# A nanobody against protein yippee-like At4g27745

The target is protein yippee-like At4g27745 from *Andrographis paniculata*.

Target sequence: MDDMAEVSAALPKTRIYSCCNCKNLIAFHNQIIPGDFQGRHGSAFLFSHAMNIRLGRSRHRKLTTGEYILADIYCEDCNSLLGWKFLLAEDDSEKYKEGNFLLDTSKVAEVEDED

Starting nanobody, numbered sequentially along the chain: QVQLQESGGGLVQAGGSLRLSCAASGNISGNNLMGWYRQAPGKERELVASIASRRLALYADSVKGRFTISRDNAKNTVYLQMNSLKPEDTAVYYCAAGRGPTADGDDGYDEEFDYWGQGTQVTVSS

All structures and binding outcomes here are computed predictions, not measurements.

## The middle of CDR3 and the end of CDR2

What does G108L, in the nanobody's CDR3, do to binding? Predicted affinity stays about level, so the starting design remains the running best. Gly108 has no stable contact with the target, whereas leucine reaches the target's Arg61, Leu63 and Trp84. That looks like useful hydrophobic packing, and the contacts do not explain why it brings no gain.

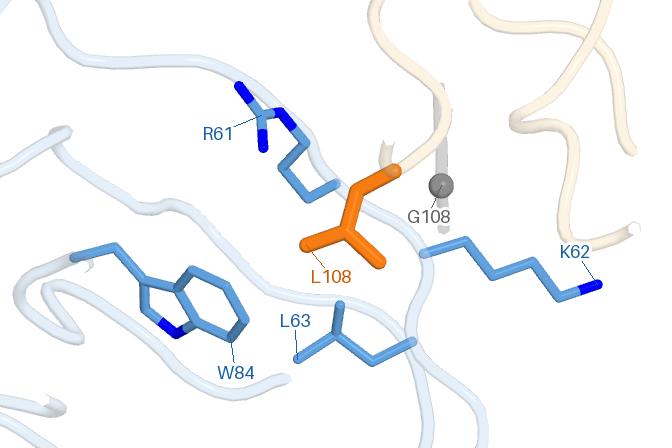
G108L beside the target's Arg61, Leu63 and Trp84, with the old residue gray, the new one orange and target residues blue. Throughout, dashed lines are the polar contacts of just the one model drawn; only those that persist from model to model count as bonds in the text.

How does the design fare with L56F in CDR2 and Y109D in CDR3? The pair comes out behind in the prediction and is dropped. Leu56 nestles among the target's Glu67, Tyr68, Ile69, Leu88 and Glu90, while Tyr109 rests against its His60. The variant cannot be placed reliably on the target. A bulkier ring may crowd the first site, or aspartate may poorly replace an aromatic neighbor at the second, but this round cannot separate the two.

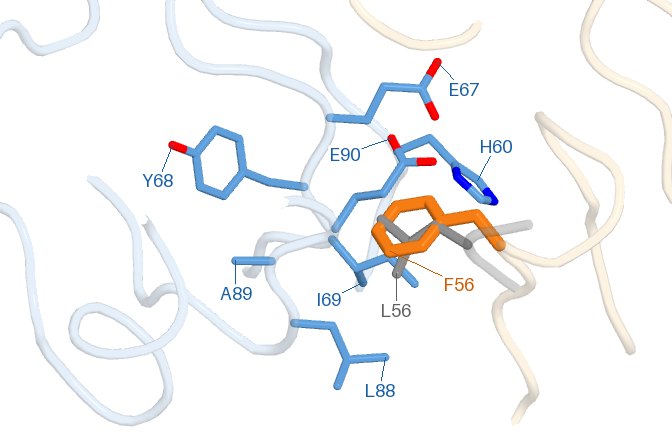
L56F with the target's Glu67, Tyr68, Ile69, Leu88 and Glu90.

What happens when L58A shortens a CDR2 side chain? Predicted affinity falls sharply, and Leu58 stays. The leucine lies against Ser58 and Ile69 of the target, and with alanine no dependable binding arrangement emerges. A methyl group probably cannot cover Ile69, which suggests that this hydrophobic contact helps seat the nanobody.

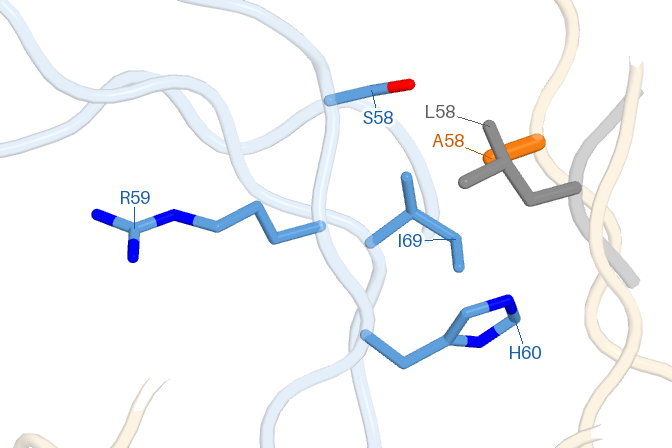
L58A with the target's Ser58, Arg59, His60 and Ile69.

## Along CDR3, with a look at CDR1

What about G100L, near the start of CDR3? This substitution is predicted to boost binding greatly, and it gives the new running best. Where glycine makes no lasting contact, leucine fits against the target's His60, Lys62 and Glu67. Backbone hydrogen bonds also appear, linking the nanobody's Ser53, Arg55 and Pro101 to the target's Glu67, Glu90 and Lys62, respectively. Leucine seems to fill a gap beside the ring and carbon stems of polar residues, steadying both CDR2 and CDR3.

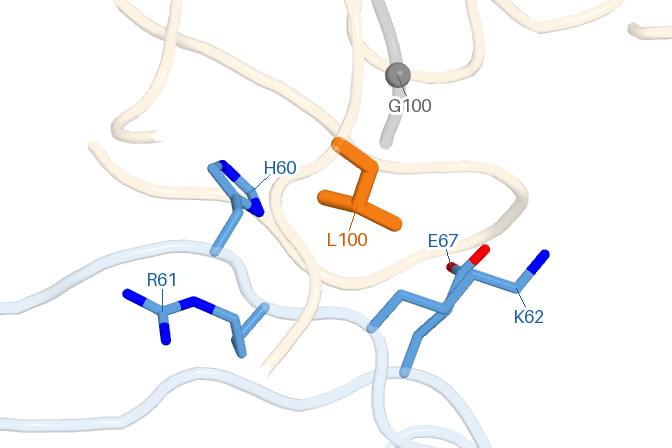
G100L with the target's His60, Arg61, Lys62 and Glu67.

Does it matter if D107V removes a charge from CDR3? The prediction hardly moves, and the substitution is set aside. Asp107 forms a salt bridge with the target's Arg61 in the starting design, but in the running best it has no stable contact, and neither does valine. The nanobody's Glu111 slips away from the target's His60 at no evident cost.

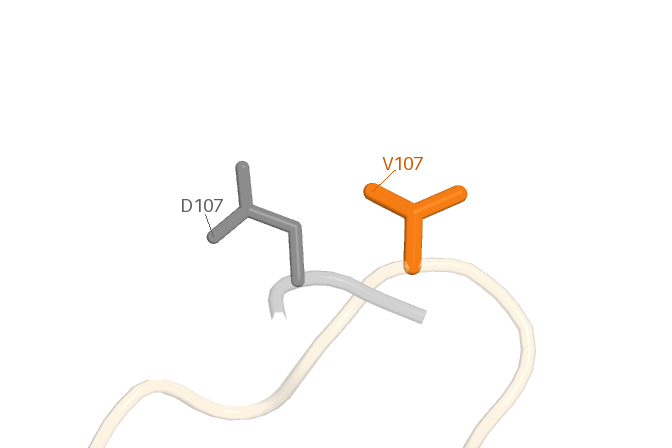
D107V, with the old binder laid onto the new pose and no target residue close enough to draw.

How does P101Y, a tyrosine for a CDR3 proline, compare? It is predicted to diminish binding, so proline is kept. Both residues make a backbone hydrogen bond with the target's Lys62, but only proline also leans on Arg61. Its compact ring may fit better there, and its rigidity may help hold the loop in shape.

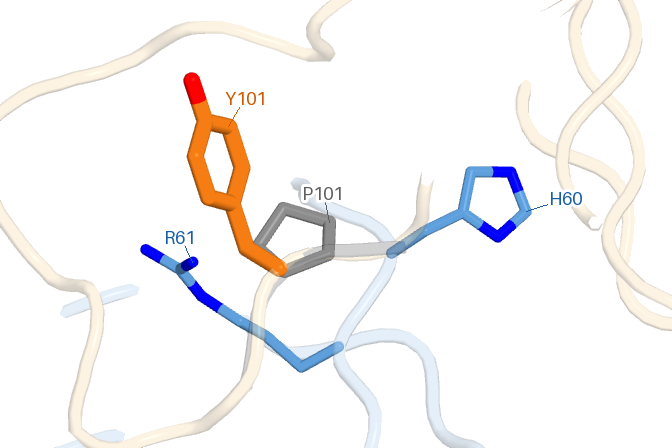
P101Y with the target's His60 and Arg61.

What comes of pairing I28T in CDR1 with T102S in CDR3? Predicted affinity is essentially unchanged, and neither is carried forward. Position 28 stays clear of the target with either residue. At 102, threonine and serine both merely graze the target's Arg61 and Lys62, so there is probably little contact to lose.

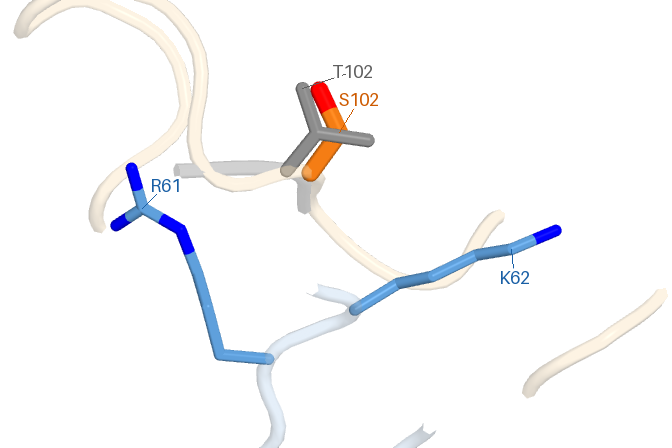
T102S with the target's Arg61 and Lys62.

## CDR2, position 100 and CDR1

Where do S53D in CDR2 and L100F in CDR3 leave the design? It comes out far behind in the prediction, and both are discarded. Ser53 hydrogen-bonds to the target's Glu67 through backbone and side chain, while aspartate puts a negative charge beside that acid. Phenylalanine keeps the target neighbors of Leu100 and adds Arg61, but the nanobody's Arg55 loses hydrogen bonds to the target's Glu90. Repulsion is a plausible cause, though this round alone cannot assign the blame.

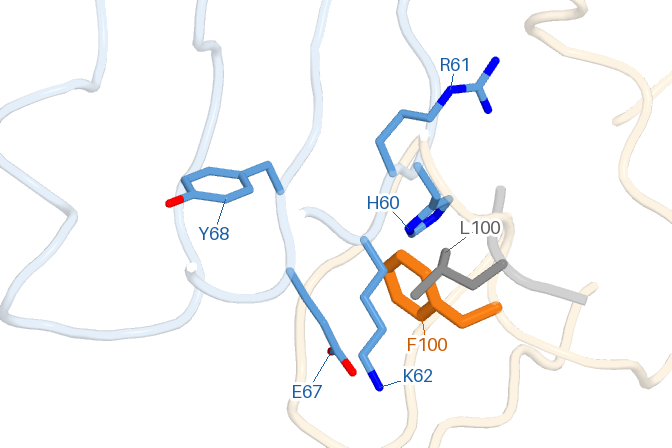
L100F with the target's His60, Arg61, Lys62 and Glu67.

And if L100T puts a small polar residue at that CDR3 position? Predicted affinity falls, and leucine stays. Threonine keeps no firm hold on the target's His60, Lys62 or Glu67. In CDR2, Ser53 loses its backbone bond to the target's Glu67, and Arg55 loses its backbone bond and salt bridge to Glu90. Like glycine, threonine appears too short to fill the space.

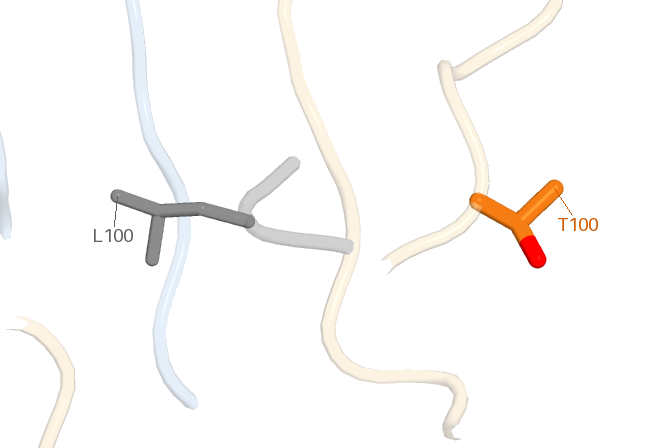
L100T, with the old binder laid onto the new pose and no target residue near enough to show.

What is the effect of G30S in CDR1? The variant ties with the running best in the prediction and is not adopted. Neither glycine nor serine settles against the target, so the added hydroxyl apparently finds no partner there.

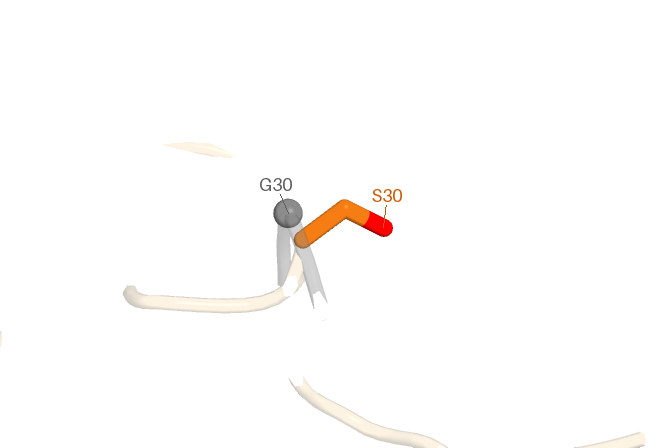
G30S, with no target residue within drawing distance.

How does L100F do by itself? It comes out behind in the prediction, and Leu100 is retained. The ring touches the target's His60, Lys62 and Glu67, as leucine does, plus Arg61, while the nanobody's Glu111 loses a salt bridge to the target's Arg57. With glycine, threonine and phenylalanine all trailing leucine, the site seems to need a particular size and shape. The loss is smaller than with S53D included, suggesting that aspartate does harm of its own.

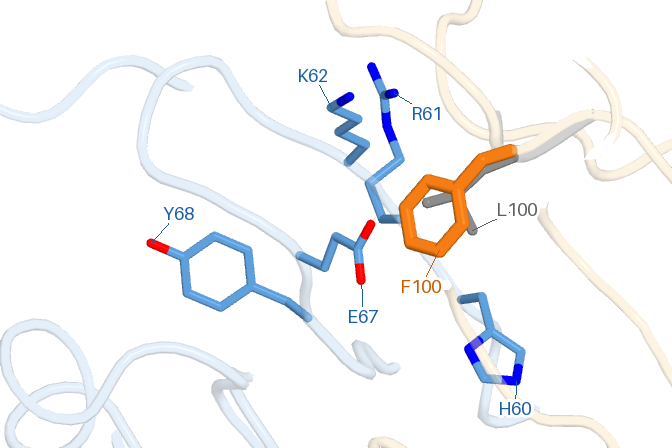
L100F as a single substitution, with the target's His60, Arg61, Lys62 and Glu67.

What follows when R55P puts proline into CDR2? Predicted affinity falls, so arginine remains. Arg55 holds the target's Glu90 through packing, a salt bridge and hydrogen bonds, whereas proline only brushes it. Neighboring Leu56 loses its backbone bond to Glu90 and its contact with the target's Ala89, and the Glu111 bridge to the target's Arg57 also goes. Proline has neither a positive charge nor a backbone NH, which probably leaves this acidic patch poorly matched.

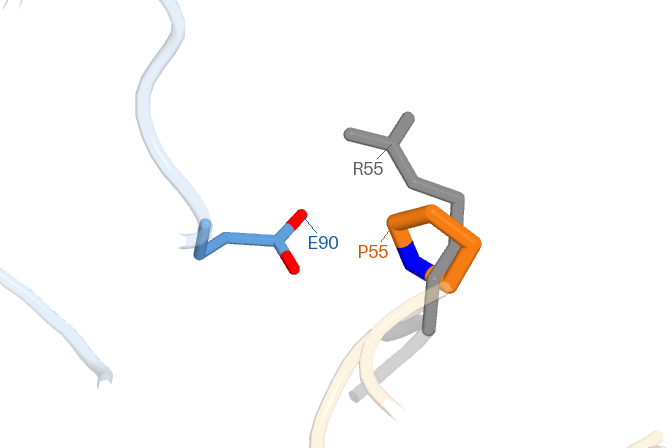
R55P with the target's Glu90.

## The CDR3 loop and position 33

What do G105E and D107V do together in CDR3? The pair is predicted to boost binding and becomes the running best. Neither old residue has a stable contact. Now Glu105 skims the target's Arg61, and the backbone of Val107 hydrogen-bonds to Arg59 and Arg61.

The loop appears to resettle. Its Ala103 and Asp104 engage the target's Arg40, and Tyr109 bonds to the backbone of Arg57, while Asp110 and Glu111 give up salt bridges to Arg59 and Arg57. Because D107V alone changes little, Glu105 seems necessary, perhaps suiting these arginine-rich surroundings, but whether it would suffice without valine is untested.

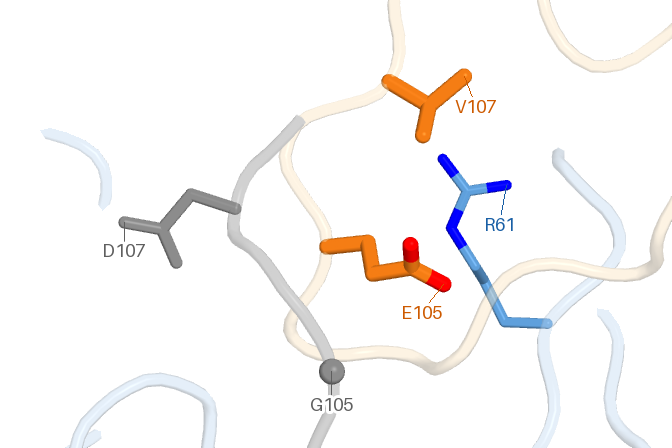
D107V and G105E near the target's Arg61, with the old binder laid onto the new pose.

How does a large aromatic residue fare in CDR3 with T102W? Predicted affinity rises, and this variant takes over as the running best. Thr102 now rests against only the target's Lys62, while tryptophan spreads across Lys62, Leu63 and Thr64. The broad ring probably buries surface that neither threonine nor serine can reach.

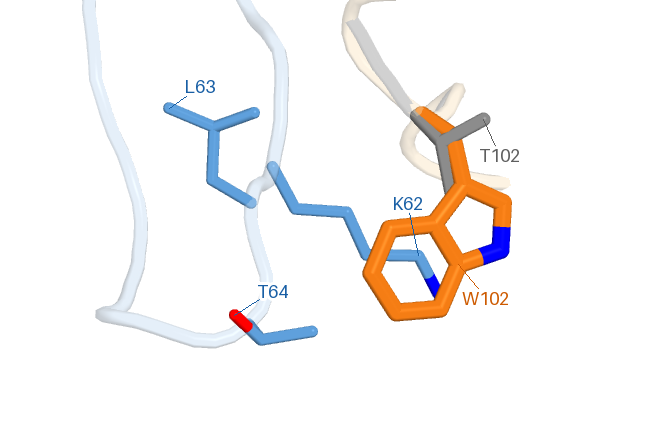
T102W with the target's Lys62, Leu63 and Thr64.

What about D104W with Y109E, both in CDR3? Predicted binding holds about steady, and the running best stands. Trp104 keeps aspartate's contact with the target's Arg40 and adds Leu63. Glu109 trades tyrosine's packing against the target's Arg57 and Arg59, and its bond to the Arg57 backbone, for hydrogen bonds with Arg59 and Tyr74. The nanobody's Val107 also loses its bond to Arg59. Gains and losses may cancel, though neither substitution is tested alone.

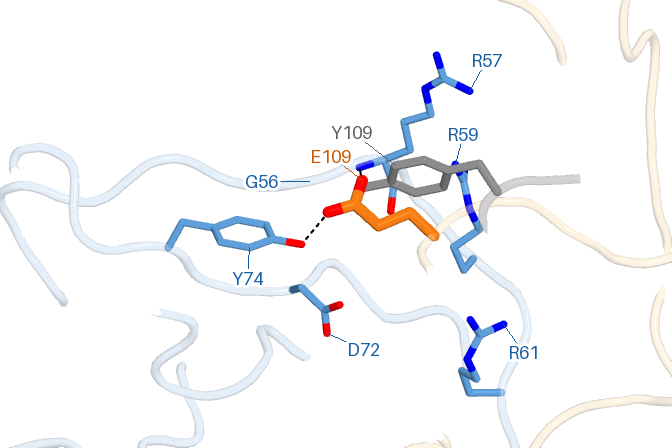
Y109E with the target's Arg57, Arg59, Arg61 and Tyr74.

Does the branching of a CDR1 side chain matter, as in L33I? The prediction shows no real difference, and leucine is kept. Both isomers sit against the target's His60. The nanobody's Asn31 gains a hydrogen bond to the target's Glu67, while Ser53 and Arg55 lose some bonds to Glu67 and Glu90, apparently a fairly even exchange.

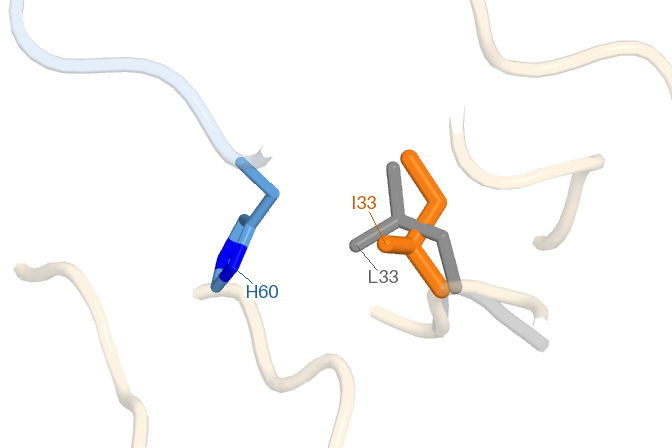
L33I with the target's His60.

## The whole interface

The best design overall carries G100L, T102W, G105E and D107V. It comes out far ahead of the start in the prediction, and its interface is modelled with confidence.

Final sequence: QVQLQESGGGLVQAGGSLRLSCAASGNISGNNLMGWYRQAPGKERELVASIASRRLALYADSVKGRFTISRDNAKNTVYLQMNSLKPEDTAVYYCAAGRLPWADEDVGYDEEFDYWGQGTQVTVSS

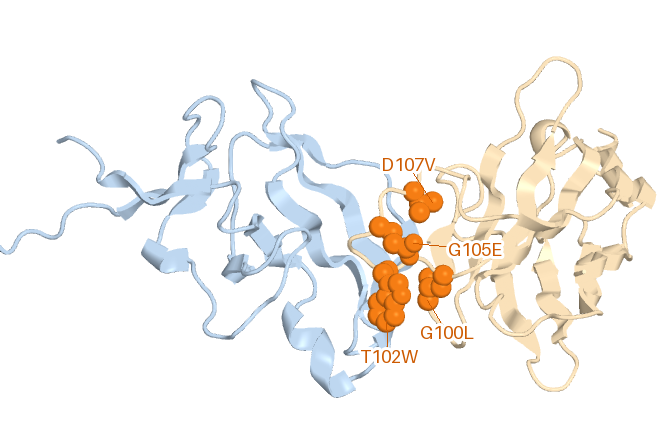
The final complex, with the target pale blue, the nanobody pale orange and side chains that differ from the start as orange spheres.

So what does this target want from a binder? Along its strand from Arg59 to Leu63, the predictions favor well-fitted nonpolar side chains from CDR3: leucine at 100, proline at 101 and tryptophan at 102. Leucine or isoleucine at 33 serves beside the target's His60. Glu105 with Val107 is favored near the target's arginines.

In CDR2, the predictions favor leucine at 58 against the target's Ile69 and, less certainly, leucine at 56. The target's acids are matched by Ser53, which hydrogen-bonds to Glu67, and by Arg55 at Glu90. Arg54 pairs with the target's Glu90 and Asp91 but is never varied.

The predictions argue against alanine at 58, proline at 55, tyrosine at 101, glycine, threonine or phenylalanine at 100, and probably an acid at 53. Extra contacts alone, as with Leu108 or Phe100, do not ensure higher predicted affinity.